Q: How can a binder grip a site that mixes acidic side chains, hydrophobic patches and glycines that offer little but backbone? That is the problem posed by this peptidase inhibitor of family I36, from Actinomycetes.

The target is: MASLAIPACASGWLCLWEDANGGGRRLIFQSEGWQSLVPYGFERKTSSWRNNQPCSDAAILGDGAGGVLNLGDCAYGASMGSWDNRAVDVGA

The starting binder, a nanobody, is: QVQLQESGGGLVQAGGSLRLSCVASGRISSNRFDVWFRQAPGKERKFVAAIRRGAPGYAESVKGRFTISRDNAKNTVHLQMNSLKPEDTAVYYCHSILKRTGASYWGKGTQVTVSS

Structure prediction before any mutation:
């Protein structure tokens, strides 16, 4: 699906999508712990995101090797550049 | 400025235990992830465990054997390593990532060697 904007993400949640522009399968996270994406079959799958947690509460993706990506509060990424299909962990 | 310092590494026989500590000096926000990574000789650095607000997460290879904890009063993060195996041999690094800003800090590492 082609879209000019990332689909909505419920208030209080971090949303990750398998494809760019909010396409494909979606995972949502509300827990504040560090979690592996492996149990969800989502390791190295994330291509877009929206962080709709409270606006002072960034989220973090990890690549399992010391790389981290800060997912800014109240922000979104329709594509992920060098982080496309890279994340294996999430810290909401 | 913030500096991280690991301690508690050393040589231990397989099946043994070690407790690593990472002390943060300077003023650092408590709203952060504290993470342990390790790097074996000739290998890429790999995630081991992370903690924030008492919520731990572990790499599958260490789950059930390692426990991460944070002592907020001493601004110290611990990694209790039990049932150690030779494949746990590595330099262990602590890494802190501030939740609000994404700023991060690395320690210099501490060697852990597990002999059979």

A: It has to match charge, shape and hydrogen bonding at once. The structures and binding effects discussed here are all computed, and only experiments could confirm them. Numbering runs sequentially along each chain, with no antibody scheme. Mutations are always in the binder, and target residues are identified as such.

Q: The first round is Phe33Tyr, in the CDR1 loop, where the phenylalanine rests against target Gly33, Trp34, Ile60 and Gly91. What's the verdict?

A: Unfavorable: predicted binding is weaker, so the starting design stays. No reliable pose emerges, though the added hydroxyl may be awkward in these surroundings.

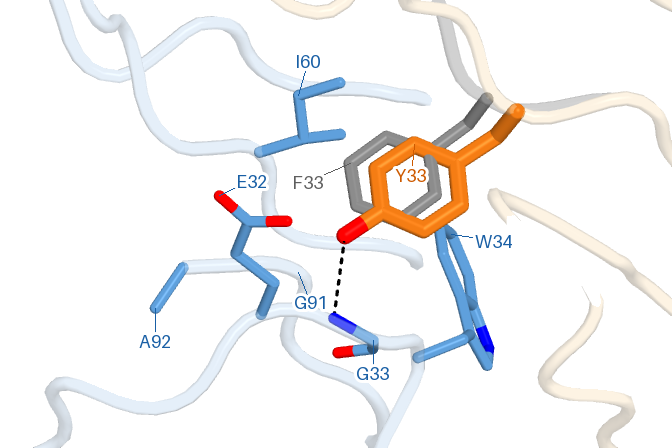
Phe33Tyr near target Glu32, Trp34, Ile60 and Gly91, with the old side chain gray, the new one orange and target residues blue. Here and below, any dashes link polar atoms that lie close in one sampled model; a bond that most other predictions lack is treated as absent in the text.

Q: In CDR3, Ile97 contacts target Ile60 and Val68, while Gly102 grazes target Asn70. What is the consequence of Ile97Arg + Gly102Asn?

A: Reduced binding is predicted, with no dependable pose. A charge against that hydrophobic patch could be costly, but neither mutation is isolated.

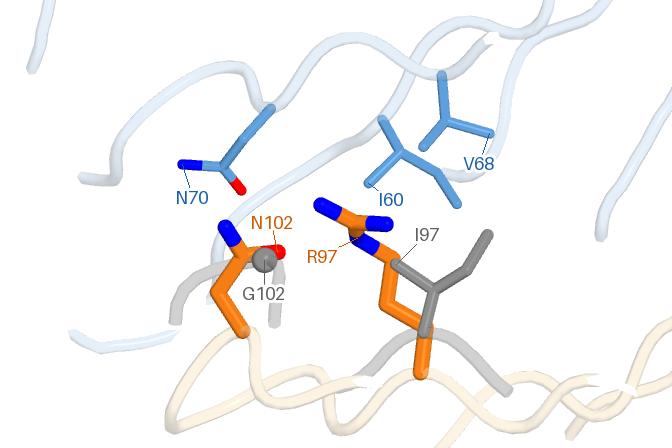
Ile97Arg + Gly102Asn beside target Ile60, Val68 and Asn70.

Q: Next is Val35Lys + Arg52Phe + Ala55Arg + Gly57Gln. Val35, in CDR1, has no steady contact. In CDR2, Arg52 forms salt bridges with target Glu32 and Asp57, while Ala55 and Gly57 brush target Gly33 and Trp34 respectively. Does this raise, lower or preserve binding?

A: It raises predicted binding, and this becomes the best design so far. Lys35 and Gln57 lie against target Trp34, and Phe52 against target Glu32 and Gly33. Arg55 hydrogen-bonds to the backbone of target Glu32, and framework Arg45 to that of target Ala65. Broader packing may outweigh the lost salt bridges, though no single mutation can take the credit.

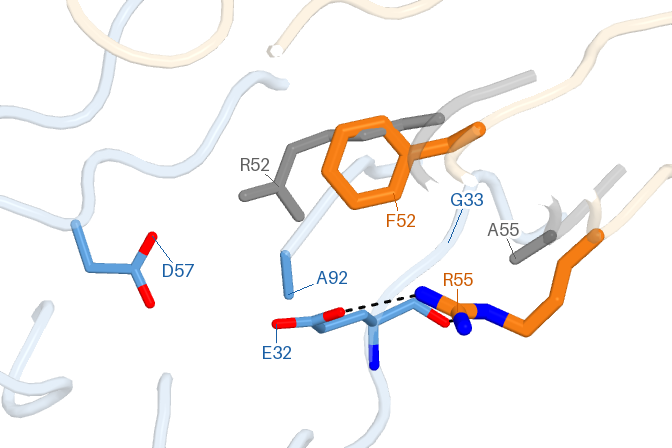
Arg52Phe + Ala55Arg with target Glu32, Gly33, Asp57 and Ala92.

Q: In that new design, Phe33 still meets target Gly33, Trp34, Ile60 and Gly91. How does Phe33Val fare?

A: Very unfavorably: modelled binding is much weaker. The binder's placement is uncertain, but valine is probably too small to span the surface the ring covers.

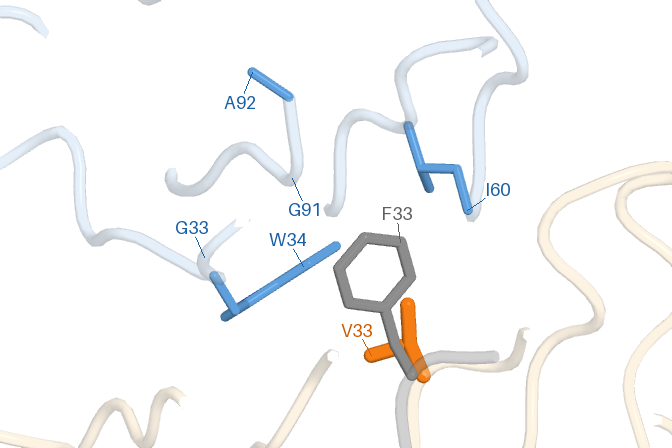
Phe33Val among target Gly33, Trp34, Ile60 and Gly91.

Q: And the consequence of Phe33Ile, replacing the same ring on the same patch?

A: Reduced binding, by prediction. Ile33 reaches only target Trp34. Phe47 and Ile97 lose contact with that tryptophan, and Phe52 with target Glu32, although Lys99 gains a hydrogen bond to the backbone of target Ala92. Hydrophobicity alone seems insufficient; the ring may also help seat its neighbors.

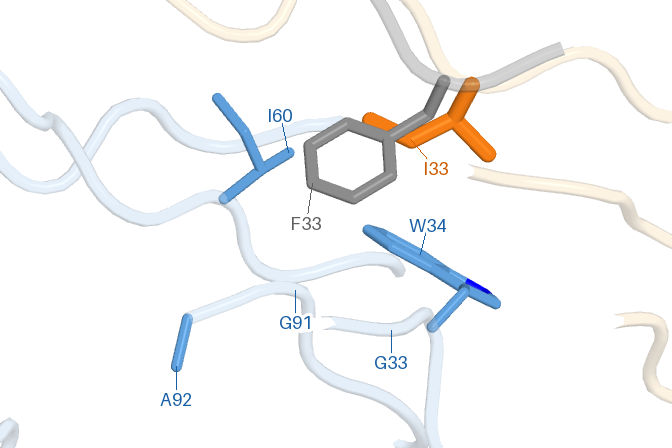
Phe33Ile among target Gly33, Trp34, Ile60 and Gly91.

Q: Phe52 leans on target Glu32 and Gly33, and Gly102 skims target Ile60, Val68 and Asn70. Which way does Phe52Pro + Gly102Asp move binding?

A: It lowers predicted binding sharply, leaving no trustworthy pose. Proline may distort CDR2, and aspartate may suit an acidic site poorly; either could be responsible.

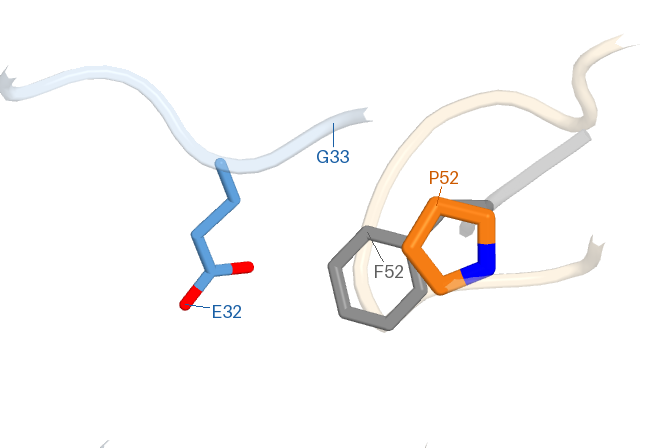
Phe52Pro beside target Glu32 and Gly33.

Q: Binder Gln57 rests on target Trp34. What's the verdict on Gln57Arg?

A: Unfavorable: weaker computed binding. Arginine keeps that packing and adds a hydrogen bond to the tryptophan's backbone, so the contacts don't explain the decline.

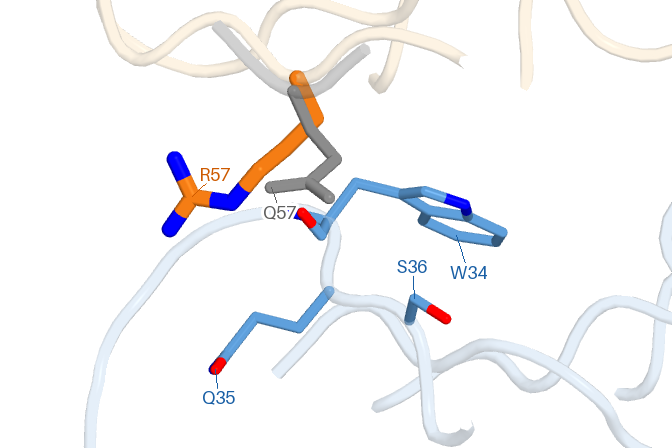
Gln57Arg with target Trp34, Gln35 and Ser36.

Q: Lys99, in CDR3, makes a salt bridge with target Asp57 and a hydrogen bond to the backbone of target Ala58. What follows from Lys99His?

A: Reduced binding is expected. The pose is unresolved, but histidine, shorter and mostly neutral, is presumably a poor partner for the aspartate.

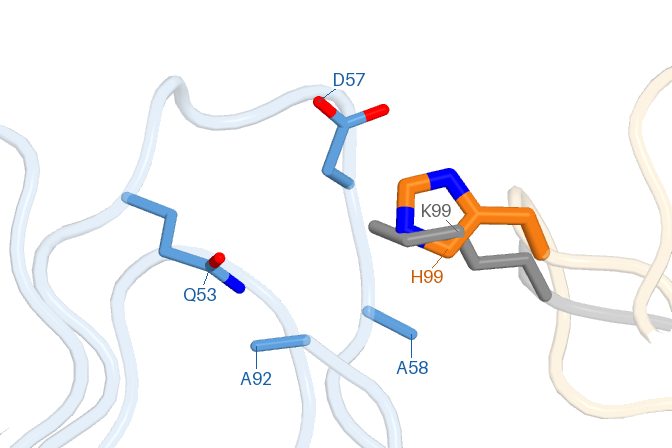
Lys99His near target Asp57, Ala58 and Ala92.

Q: Phe33Val + Arg55Gly replaces the ring on the patch around target Trp34 and the arginine bonded to target Glu32's backbone. Does binding rise, fall or hold?

A: It falls steeply in the prediction, and no convincing pose remains. Phe33Val does that alone, so the glycine's part is unclear, beyond failing to rescue it.

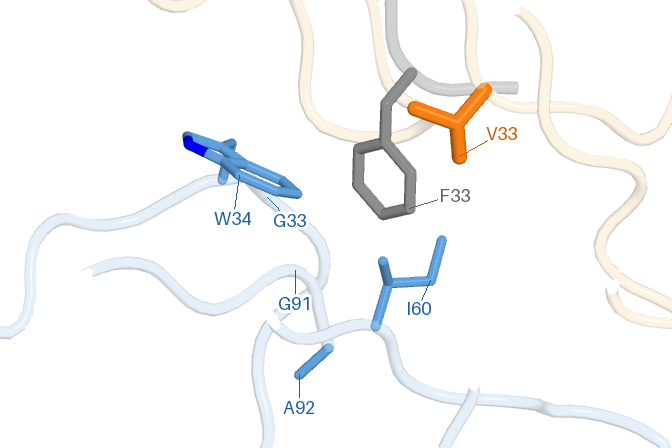
Phe33Val with target Gly33, Trp34, Ile60 and Gly91.

Q: Arg55 bonds to target Glu32's backbone, Gln57 meets target Trp34, Leu98 grazes target Ile60, and Lys99 engages target Asp57 and Ala58. What's the verdict on Arg55Lys + Gln57Asn + Leu98Tyr + Lys99Asn?

A: Unfavorable: far weaker predicted binding, without a reliable pose. Losing the charge at 99 is a plausible contributor, but the effects cannot be separated.

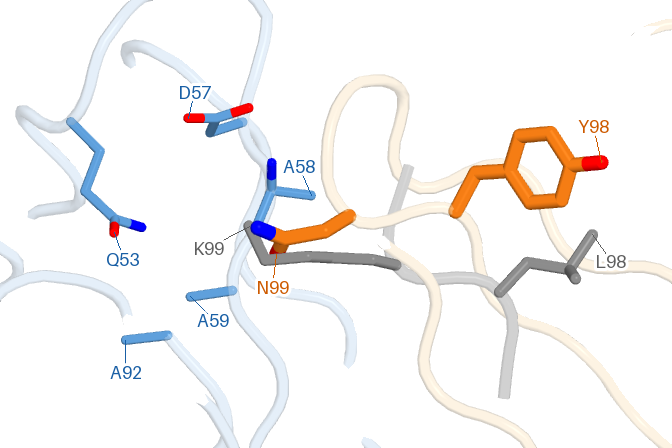
Leu98Tyr + Lys99Asn near target Asp57, Ala58, Ala59 and Ala92.

Q: What does Lys99Leu do alone, given that lysine's links to target Asp57 and Ala58?

A: Greatly reduced binding is predicted. No firm pose emerges, but leucine's side chain can make neither the salt bridge nor the hydrogen bond, which likely explains the loss.

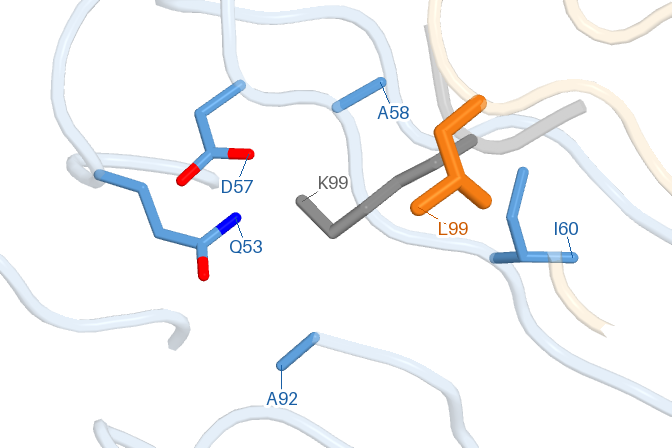
Lys99Leu, laid onto the earlier design's pose, near target Asp57, Ala58 and Ile60.

Q: Neighboring Arg100 touches target Ser56 and hydrogen-bonds to its backbone. Does Arg100Lys raise, lower or preserve binding?

A: It roughly preserves predicted binding, and Arg100 stays. Lysine only brushes target Ser56 and Ala58, suggesting that the arginine's hydrogen bond adds little.

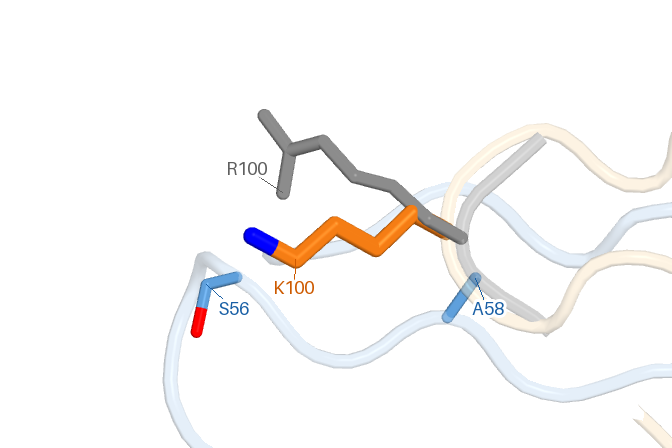
Arg100Lys beside target Ser56 and Ala58.

Q: Phe33 covers target Gly33, Trp34, Ile60 and Gly91, and Arg55 bonds to target Glu32's backbone. What's the verdict on Phe33Tyr + Arg55Leu?

A: Favorable: predicted binding is stronger, making this the best design so far. Tyr33 now hydrogen-bonds to target Glu32's backbone and lies against target Trp34 and Gly91, while Leu55 just reaches target Gly33. Lys99 gains contact with target Glu32 and a bond to target Ala92's backbone; Phe52 loses target Gly33, and Ile97 loses target Trp34.

Tyrosine may be taking over the arginine's bonding role. Its setback in the first round suggests that context matters, but the difference could come from Leu55, the mutations retained earlier, or both.

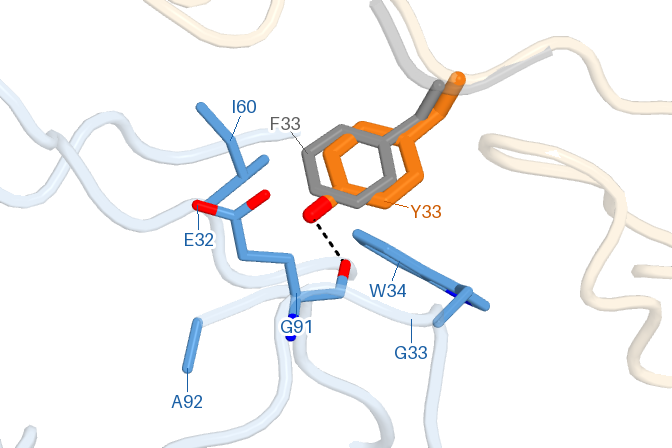
Phe33Tyr with target Glu32, Trp34, Ile60 and Gly91.

Q: Now Tyr33 contacts target Glu32, Trp34 and Gly91, Lys35 meets target Trp34, and Phe52 meets target Glu32. In CDR3, Thr101's backbone hydrogen-bonds to target Asn70. What is the consequence of Tyr33Val + Lys35Val + Phe52Arg + Thr101Asn?

A: Greatly reduced binding in the model, with no credible pose. That fits the earlier results for valine at 33, though the other mutations may contribute.

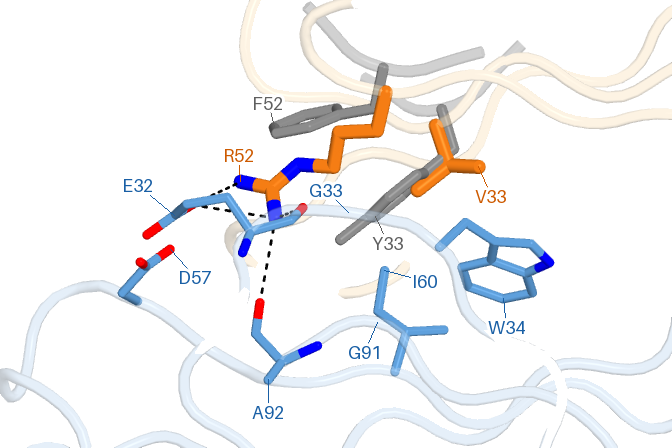
Tyr33Val + Phe52Arg near target Glu32, Trp34, Asp57 and Gly91.

Q: Thr101Phe changes only the residue whose backbone bonds to target Asn70. Which way does binding go?

A: Down, by prediction. Phe101 hardly reaches target Asn70, and Lys99 loses its salt bridge to target Asp57, although Tyr33 gains contact with target Ile60. The bulky ring may shift CDR3.

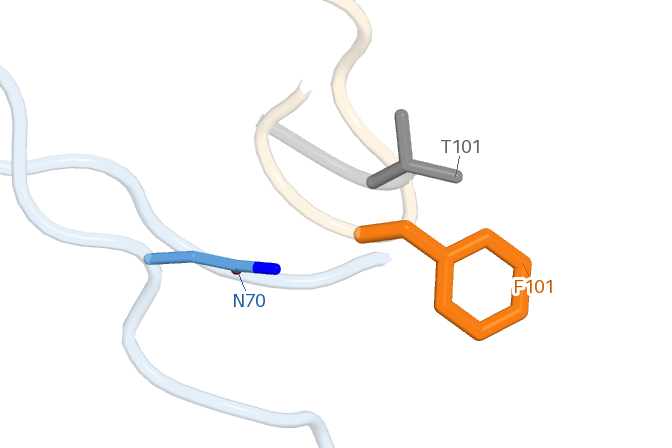
Thr101Phe beside target Asn70.

Q: Ile97 sits against target Ile60 and Val68. What's the verdict on Ile97Val?

A: Favorable: stronger predicted binding, so it is kept. Valine holds the same contacts, and Tyr33 now reaches target Ile60. Trimming the side chain may let the surfaces settle closer.

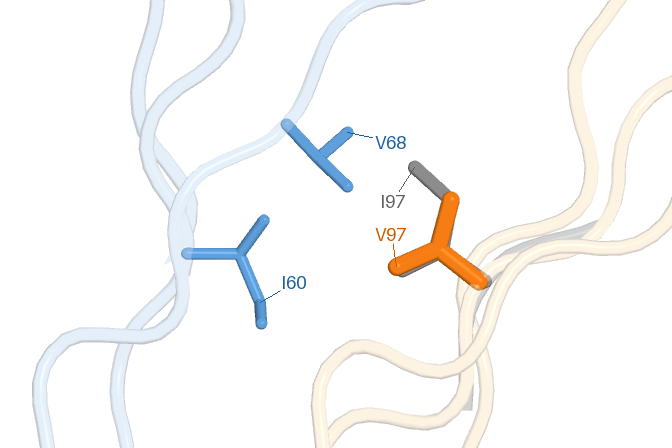
Ile97Val with target Ile60 and Val68.

Q: Which design comes out best overall?

A: The one carrying Phe33Tyr + Val35Lys + Arg52Phe + Ala55Leu + Gly57Gln + Ile97Val. It is predicted to bind far better than the start, with moderate confidence in its modelled interface.

Its sequence is: QVQLQESGGGLVQAGGSLRLSCVASGRISSNRYDKWFRQAPGKERKFVAAIFRGLPQYAESVKGRFTISRDNAKNTVHLQMNSLKPEDTAVYYCHSVLKRTGASYWGKGTQVTVSS

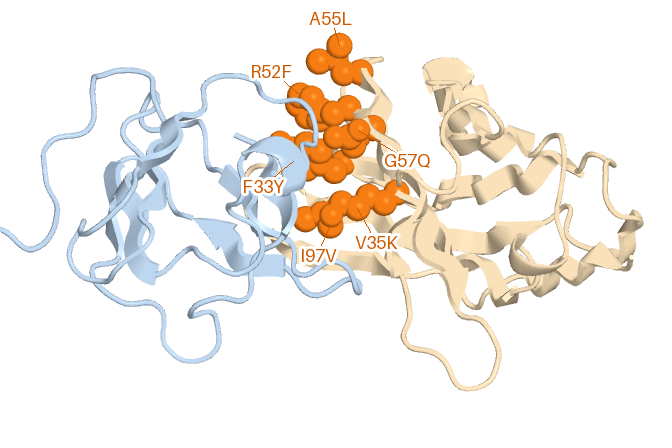
The final complex, with the target pale blue, the binder pale orange and side chains that differ from the start as orange spheres.

Q: So what does this target want from a binder?

A: The predictions favor an aromatic ring at binder position 33, spanning target Trp34, Ile60 and Gly91. In the final setting, with Leu55, that is a tyrosine that also bonds to target Glu32's backbone. They also favor lysine at 99, pairing with target Asp57 and bonding to nearby backbone, and a compact hydrophobic residue at 97 against target Ile60 and Val68.

Around these, Lys35, Phe47, Ala50 and Gln57 surround target Trp34, while Phe52 and the positively charged Arg53 engage target Glu32. Framework Phe37, Arg45 and Trp106 cover the target loop from Gly64 to Gly66. Most of these supporting roles are not tested individually.

The predictions argue against valine or isoleucine at 33, replacing Lys99, arginine at 57 and phenylalanine at 101. Arginine at 97 and proline at 52 are suspect too, though seen only alongside other mutations. Despite the site's acidity, the predictions favor close packing and well-placed positive charge over simply adding more charge.